# Editing a nanobody against an RlpA-like double-psi beta-barrel protein

The target, an RlpA-like protein double-psi beta-barrel domain-containing protein from Agaricales: MPLSFSQEFSATWYTPNGGLGACGAPLQNIEHVVALSSDQYAEGSSCGRRVRVDYKENFVVATVGDLCPGCGPNGLDLTSSAFEKLASLDDGRILVAWHYE

The starting binder, a nanobody (VHH) of 117 residues: QVQLQESGGGLVQPGGSLRLSCAASGSTFGILVVGWYRQAPGKQRELVAAISSGGITYYADSVKGRFTISRDNAKNTVYLQMNSLKPEDTAVYYCTAHLSAHPPPYWGQGTQVTVSS

Folding the sequences together gives this model.
Amino acid sequence: MPLSFSQEFSATWYTPNGGLGACGAPLQNIEHVVALSSDQYAEGSSCGRRVRVDYKENFVVATVGDLCPGCGPNGLDLTSSAFEKLASLDDGRILVAWHYE
Amino acid sequence: QVQLQESGGGLVQPGGSLRLSCAASGSTFGILVVGWYRQAPGKQRELVAAISSGGITYYADSVKGRFTISRDNAKNTVYLQMNSLKPEDTAVYYCTAHLSAHPPPYWGQGTQVTVSS
């Protein structure tokens, strides 16, 4: 039987600095928010869902609050505070496993 | 490219009502998140209300229960119904539109709302 592995996808970070997210709320850098690629954002139907992101021994749960137009399929863009739960901001871009909760 | 035109401002007595409109040119209006900001003299600009493309709304605490945001995508227009107006609502009100928090929004020119007896 084939082994199943969690697929890994790109995760980056950004600082919305109070800017209005696609889900209709202002986003602060200290909130754990994720911006989803267009396919996962699903024209807003994912707004408010919780996402668990795993990287090595670390994880974060973030709320969908935004759209990442420049993300590839299943790519994530996390607020800096959420990304910092996973890795140093200096890492810039990491490969993560994630799923909706 | 989106251009935004606000209208509906004016002078009103305390307790009165006004309806602001934000009309956008462009066929992509239905995918944009739209925000209303205000700036009173000597104060920083603040987000008052917002509506996502799917109709999810946000209100600042200072206006909850008094202001209602709505959208009519067929007319490329977002409305801000302002009821029970107070002198502290006096400000220039600006409409914004954009796809997400990543790029900066487009801003309208603003419409003055003055609440005084």
């Amino acid at each position: 039987m084939p082994l199943s592995f969690s697929q890994e996808f790109s995760a980056t970070w950004y600082t919305p600095n109070g800017g209005l997210g696609a889900c209709g709320a202002p986003l602060q850098n200290i909130e754990h928010v994720v911006a989803l690629s267009s396919d996962q954002y699903a024209e807003g139907s994912s707004c408010g869902r919780r996402v668990r992101v795993d990287y090595k021994e670390n994880f974060v749960v973030a709320t969908v609050g935004d759209l990442c137009p420049g993300c590839g399929p299943n790519g994530l863009d996390l607020t800096s505070s959420a990304f910092e739960k996973l890795a140093s901001l200096d890492d810039g871009r990491i490969l993560v496993a994630w799923h909706y909760e | 490219q989106v251009q935004l035109q606000e209208s509906g401002g004016g002078l009103v007595q305390p307790g009165g009502s006004l309806r602001l409109s934000c009309a956008a040119s462009g066929s992509t209006f239905g995918i944009l998140v739209v925000g209303w900001y205000r700036q009173a003299p000597g104060k920083q600009r603040e987000l008052v209300a917002a509506i996502s493309s799917g109709g999810i709304t946000y209100y600042a605490d200072s206006v909850k229960g008094r202001f209602t945001i709505s959208r009519d995508n067929a007319k490329n227009t977002v409305y801000l119904q302002m009821n029970s107006l107070k002198p502290e609502d006096t400000a220039v009100y600006y409409c914004t539109a954009h796809l997400s928090a990543h790029p900066p929004p487009y801003w309208g020119q603003g419409t003055q709302v003055t609440v005084s007896s």

The site on the target included a stretch from Gly19 to Leu27, the nearby Tyr14 and Asp77, and loop residues such as Cys47, Asp66, Leu67 and Pro69. Numbering is sequential along each chain rather than by an antibody scheme. All structures and binding outcomes here were computed, and none has been tested by experiment.

In the starting model, the binder's Val33 (CDR1) and Ala50 (CDR2) rested against target Leu20. Three more CDR2 residues, Ser52, Ile56 and Tyr58, met target Cys23, Cys47 and Pro26, respectively, and framework Leu47 also touched Pro26. CDR3 supplied the hydrogen bonds, through Ser100, Ala101 and His102. Each variant was built on the best design so far and compared with it.

## I56W/Y58N/L99F/S100Y

With I56W/Y58N/L99F/S100Y, predicted binding was greatly reduced. In the binder's CDR2, Ile56 had lain against target Cys47 and Tyr58 against Pro26. In CDR3, Leu99 had touched target Leu67 and Pro69, while Ser100 hydrogen-bonded to the Leu67 backbone. The variant could not be placed reliably. Three new aromatic rings may have crowded the interface, but no single edit could be blamed.

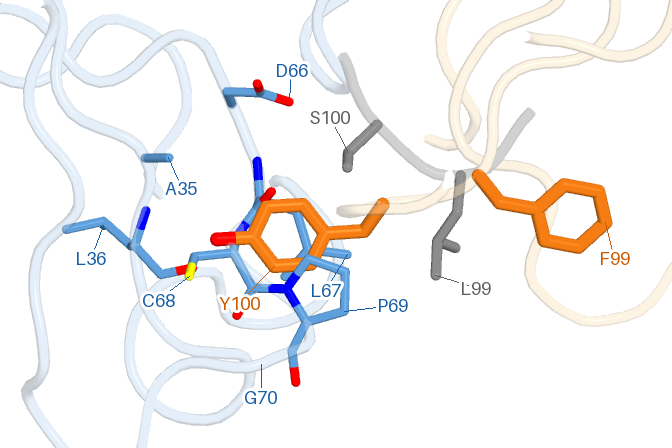
S100Y and L99F are laid onto the earlier pose near target Asp66, Leu67 and Pro69, with old side chains gray, new ones orange and target residues blue. In every panel, a dashed line is a polar contact in that particular model; only those that persist from model to model count as bonds in the text.

## S52T/I56L/L99S/S100Y

Computed binding fell sharply for S52T/I56L/L99S/S100Y, and no dependable complex emerged. The CDR2 edits were chemically mild, altering the residues facing target Cys23 and Cys47. The CDR3 edits were more drastic, removing hydrophobic surface from position 99 and putting a ring where a small serine had bonded to the target backbone. Their separate effects remained unknown.

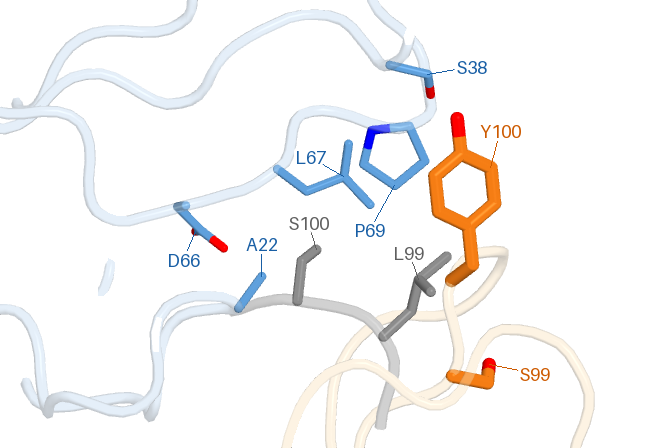
S100Y and L99S are overlaid on the earlier pose beside target Ala22, Leu67 and Pro69.

## A50G/Y58S/L99F/A101N

The variant A50G/Y58S/L99F/A101N was far inferior by the score, with an uncertain binding position. It removed the methyl group that had touched target Leu20 and the ring that had covered Pro26. It also enlarged two CDR3 residues, including Ala101, whose backbone had hydrogen-bonded to target Leu20 and Asp66. Lost packing, added bulk or both could have been responsible.

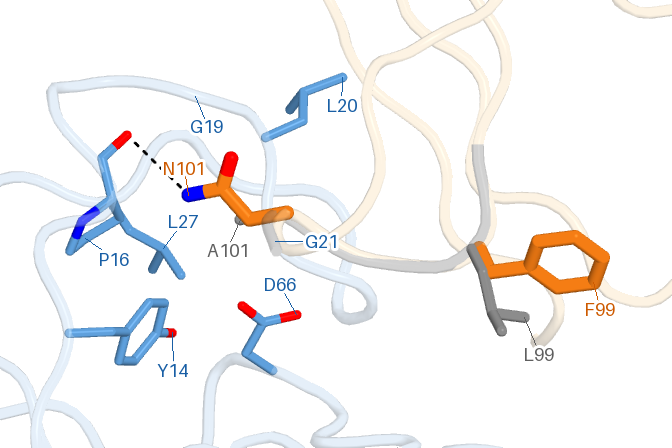
A101N and L99F appear with target Pro16, Gly19, Leu20 and Asp66.

## V33P/I56K/S100E/H102S

V33P/I56K/S100E/H102S lowered predicted binding greatly. The binder's His102 had packed against target Tyr14, Cys68 and Asp77 and hydrogen-bonded to Asp77 and the Leu67 backbone, a reach that serine could hardly match. Proline also constrained CDR1, and charges replaced the neutral residues facing target Cys47 and Leu67. The model settled on no clear arrangement, and the starting design stayed in place.

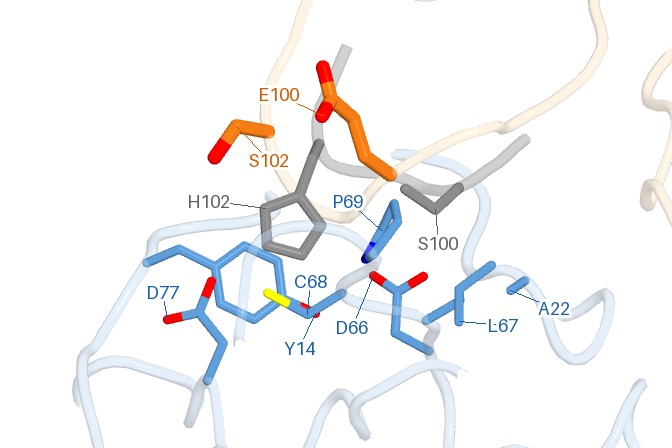
H102S and S100E are shown among target Tyr14, Asp66, Leu67 and Asp77.

## V33I

V33I alone sent computed binding steeply down. The binder's Val33 had fitted against target Leu20 and Ala22, whereas the isoleucine variant lacked a credible pose. Both side chains are hydrophobic and beta-branched, and they differ by only one carbon. The result therefore suggested a tight limit on size or shape here.

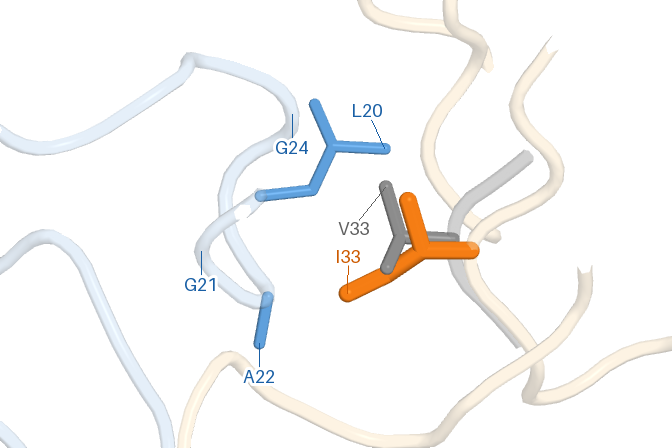
V33I is shown next to target Leu20, Gly21 and Ala22.

## H102R

Predicted binding was improved by H102R. The new CDR3 arginine kept the packing on target Tyr14 and formed a salt bridge with Asp77, where histidine had made a hydrogen bond. The contacts with target Cys68 and the Leu67 backbone disappeared, while the binder's Ala101 gained one with Gly19. Arginine holds a positive charge more dependably than histidine, and pairing it with the acidic Asp77 plausibly outweighed the losses. This variant became the best design so far.

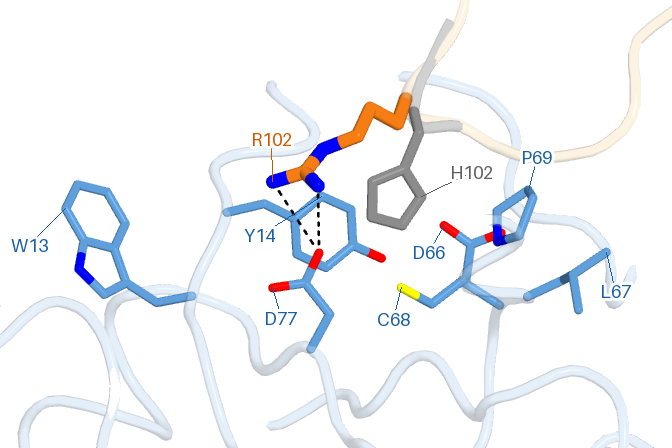
H102R is shown with target Tyr14, Leu67, Cys68 and Asp77.

## H98G/R102K

The pair H98G/R102K proved superior by the score, and both edits were carried forward. In the preceding model, the binder's His98 had packed on target Leu20 and hydrogen-bonded to its backbone, but Gly98 made no lasting contact. Lys102 still lay against target Tyr14, without the salt bridge to Asp77. These losses did not explain the gain. Glycine might have let CDR3 adopt a more comfortable shape, though neither edit was tested alone.

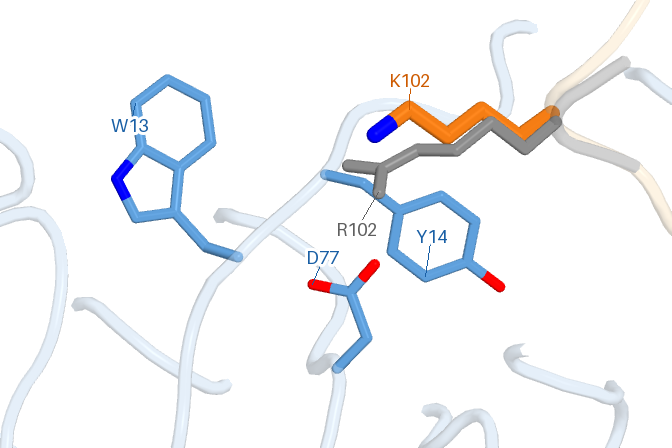
R102K appears beside target Trp13, Tyr14 and Asp77.

## G35I/A50Y/S52F/S100I

For G35I/A50Y/S52F/S100I, computed binding dropped a long way. All four binder positions had been small: Gly35 grazed target Leu20, Ala50 packed on it, Ser52 met Cys23 and Ser100 met Leu67. With larger residues at all four, the nanobody's placement became unreliable. Hydrophobic bulk helps only where there is space to fill, and there may have been little here.

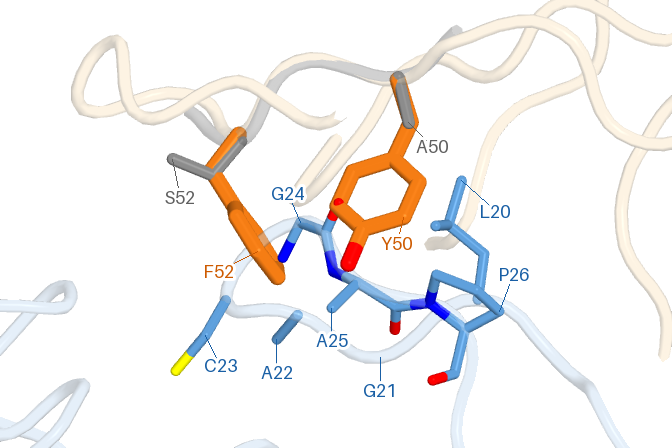
S52F and A50Y are superimposed on the earlier pose along target Leu20 to Pro26.

## I56V

Predicted binding was reduced with I56V. The binder's Ile56 had reached target Cys47, but the shorter valine only brushed Cys23 and Gly24. The binder's framework Leu47 picked up a contact with target Leu20, which evidently did not compensate. Position 56 seemed to need enough length to reach Cys47, and isoleucine was retained.

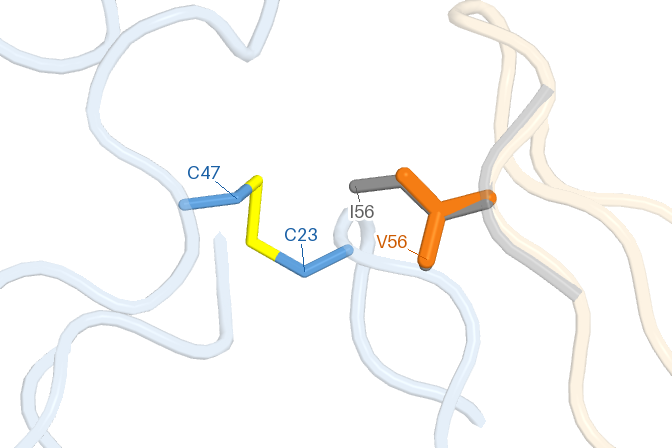
I56V is shown with target Cys23 and Cys47.

## A101Y

A101Y was much inferior by the score. The CDR3 alanine had nestled against target Gly19, with its backbone hydrogen-bonded to the Leu20 backbone and to Asp66. Tyrosine left the complex poorly defined. Such bonds hold the main chain close to the target, so a large ring probably could not fit without pushing the loop away.

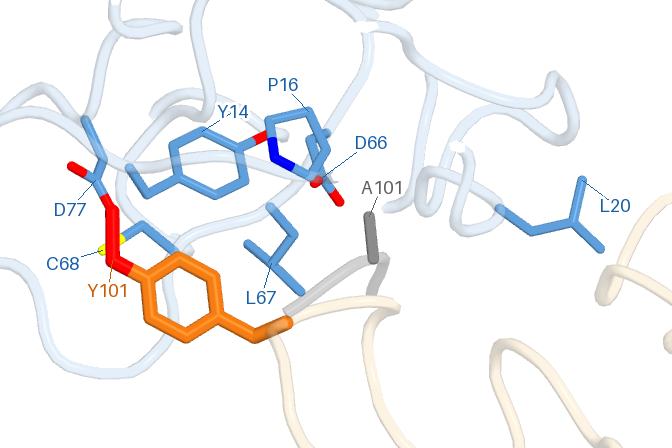
A101Y is drawn among target Tyr14, Pro16, Leu20 and Asp66.

## Y58W/L99E

Y58W/L99E brought a large fall in computed binding, and no trustworthy pose was found. The binder's Tyr58 had packed on target Pro26, a common pairing of aromatic and proline rings that the wider tryptophan might have upset. Leu99 by then only skimmed target Ala22 and Leu67. Glutamate there added negative charge near those nonpolar residues, so either edit could have been costly.

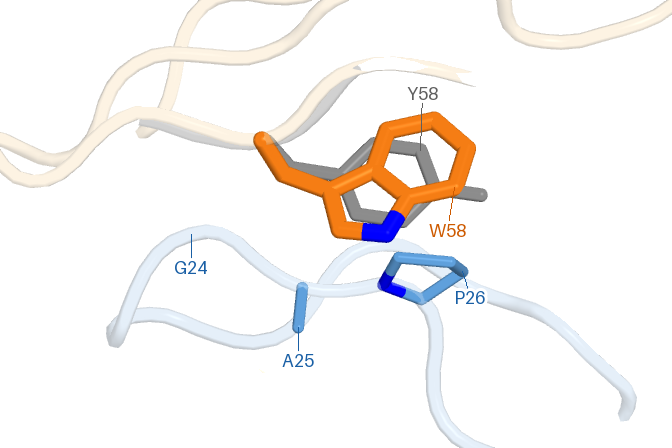
Y58W is laid over the earlier pose near target Gly24, Ala25 and Pro26.

## G35F/A101I

Predicted binding was strongly reduced for G35F/A101I. The binder's Gly35 had lightly touched target Leu20, and Ala101 had bonded to that residue's backbone. Both edits added bulk around the same part of the target, and the variant could not be positioned with confidence. This agreed with the tyrosine result at 101, although Phe35 may also have contributed.

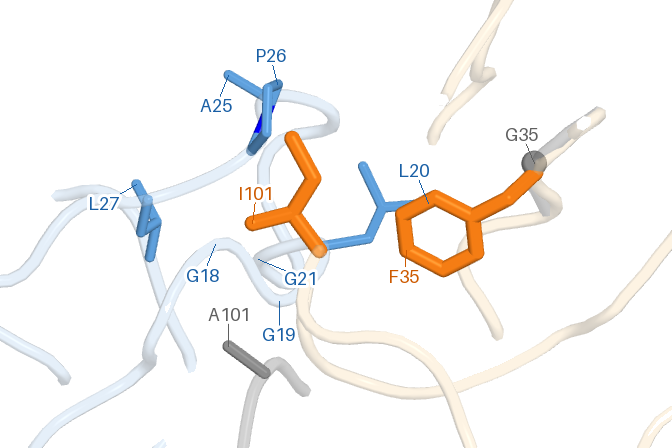
A101I and G35F are placed on the earlier pose around target Gly19, Leu20 and Leu27.

## V33H

Computed binding went far down with V33H. A larger, polar ring replaced the valine that had packed on target Leu20 and Ala22, and no convincing complex resulted. Since hydrophobic isoleucine had fared similarly, excess size was a simpler explanation than polarity alone.

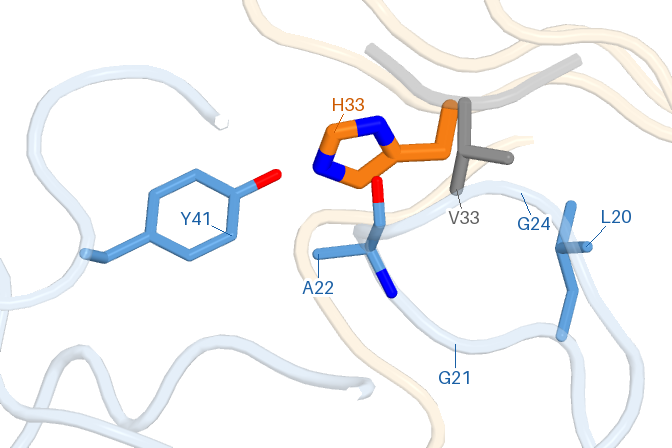
V33H is shown near target Leu20, Ala22 and Tyr41.

## A101M

By the score, A101M was far inferior. Methionine is unbranched and flexible, yet it too gave no reliable model in place of the alanine that had sat against target Gly19 and bonded to Leu20 and Asp66. The space at binder position 101 appeared too small even for an adaptable side chain.

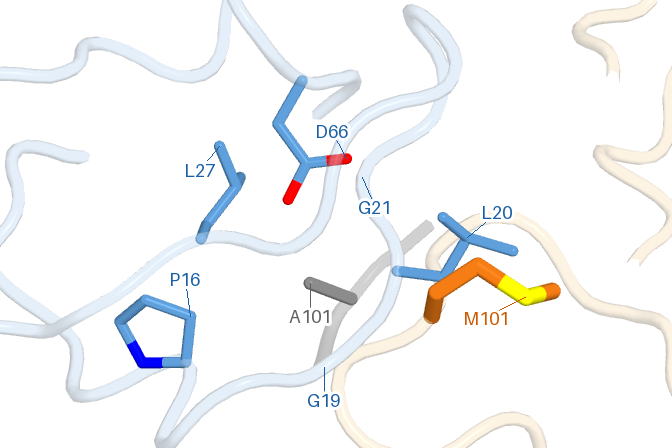
A101M is overlaid on the earlier pose with target Pro16, Gly19, Leu20 and Asp66.

## S100I/A101L

With S100I/A101L, predicted binding was heavily reduced and the pose was left unresolved. The edits enlarged adjacent CDR3 residues, the serine that had packed on target Leu67 and the alanine whose backbone anchored the loop. Crowding at 101 could have been enough to explain the result, so little could be concluded about Ile100.

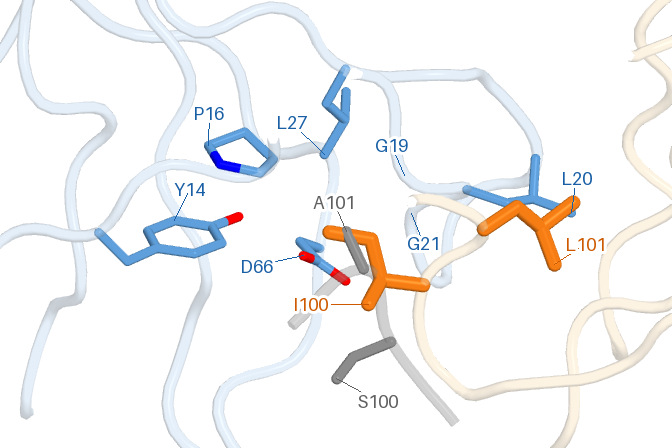
A101L and S100I are set onto the earlier pose near target Pro16, Gly19, Leu20 and Asp66.

## A50M/L99N

A50M/L99N caused a steep decline in computed binding, with no well-supported placement on the target. Methionine lengthened the CDR2 side chain that had already reached target Leu20, while asparagine replaced a leucine only loosely touching Ala22 and Leu67. Crowding at position 50 was plausible but was not isolated. The H98G/R102K variant remained the best design so far.

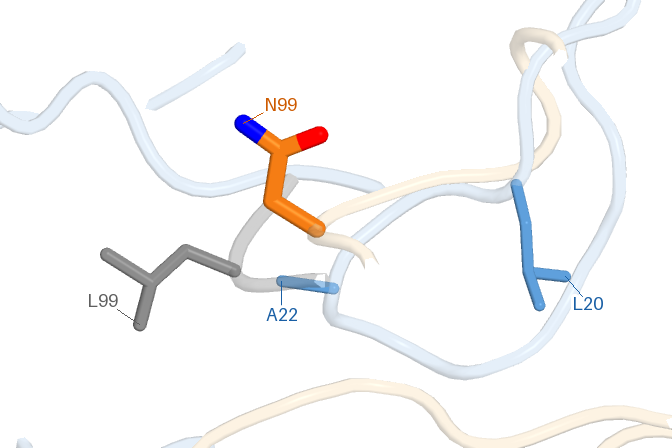
L99N is superimposed on the earlier pose beside target Leu20 and Ala22.

## I56L/L99R/K102R/P103D

Computed binding went up with I56L/L99R/K102R/P103D, and all four edits were kept. The binder's Leu56 preserved the contact with target Cys47. Arg99 packed on target Pro69, where the preceding leucine had only grazed Ala22 and Leu67. Arg102 stayed against target Tyr14 and restored the salt bridge with Asp77. Neither proline nor aspartate at 103 made a persistent target contact. The new packing and the recovered ion pair were reasonable sources of the gain, but their shares could not be separated.

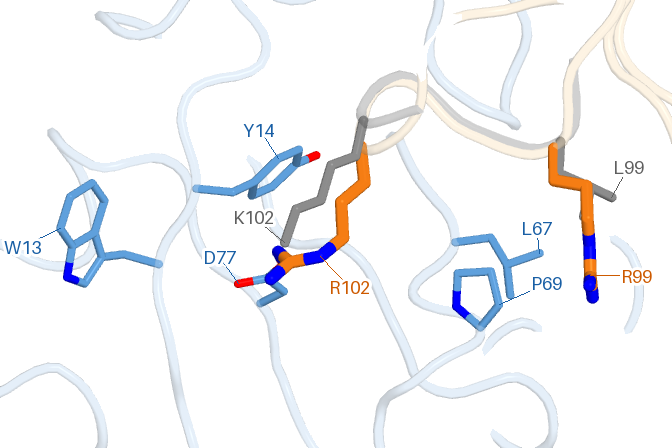
K102R and L99R are shown with target Tyr14, Leu67, Pro69 and Asp77.

## The resulting design

The best design overall carried I56L/H98G/L99R/H102R/P103D relative to the start. Its predicted binding was greatly improved, and its interface was modeled with confidence.

Its sequence: QVQLQESGGGLVQPGGSLRLSCAASGSTFGILVVGWYRQAPGKQRELVAAISSGGLTYYADSVKGRFTISRDNAKNTVYLQMNSLKPEDTAVYYCTAGRSARDPPYWGQGTQVTVSS

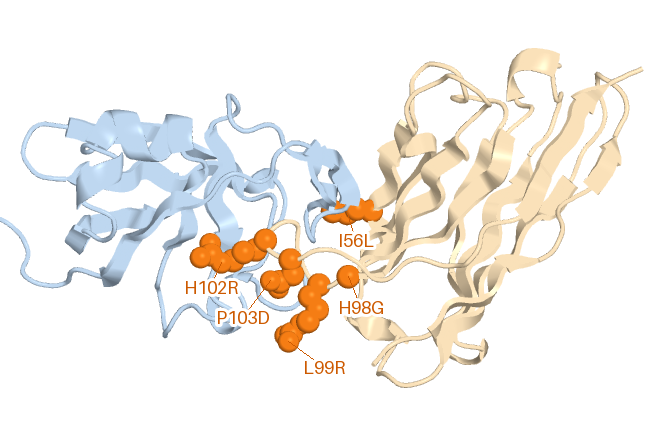
The whole final complex shows the target in pale blue and the binder in pale orange, with side chains that differ from the start as orange spheres.

## What this target wants from a binder

The predictions favored a close fit around target Leu20, provided by the binder's Val33, Ala50, framework Leu47 and Ala101. Alanine at 101 packed on target Pro16 and Gly19 while its backbone bonded to Leu20 and Asp66. Enlarging position 33 or 101 was the clearest thing to avoid, since single edits at each sharply reduced predicted binding.

At binder position 102, the models favored a long, positively charged side chain against target Tyr14. Arginine added a salt bridge to Asp77, although lysine served without one alongside Gly98. Position 56 was suited by isoleucine or leucine, long enough to reach target Cys47. Arginine at 99 packed on target Pro69, but its benefit, like that of Gly98 and Asp103, was seen only in combination.

The predictions also favored keeping the binder's Gly35, Ala50, Ser52 and Ser100 small and leaving Tyr58 against target Pro26. That advice was less certain, because these positions were only ever edited together with others.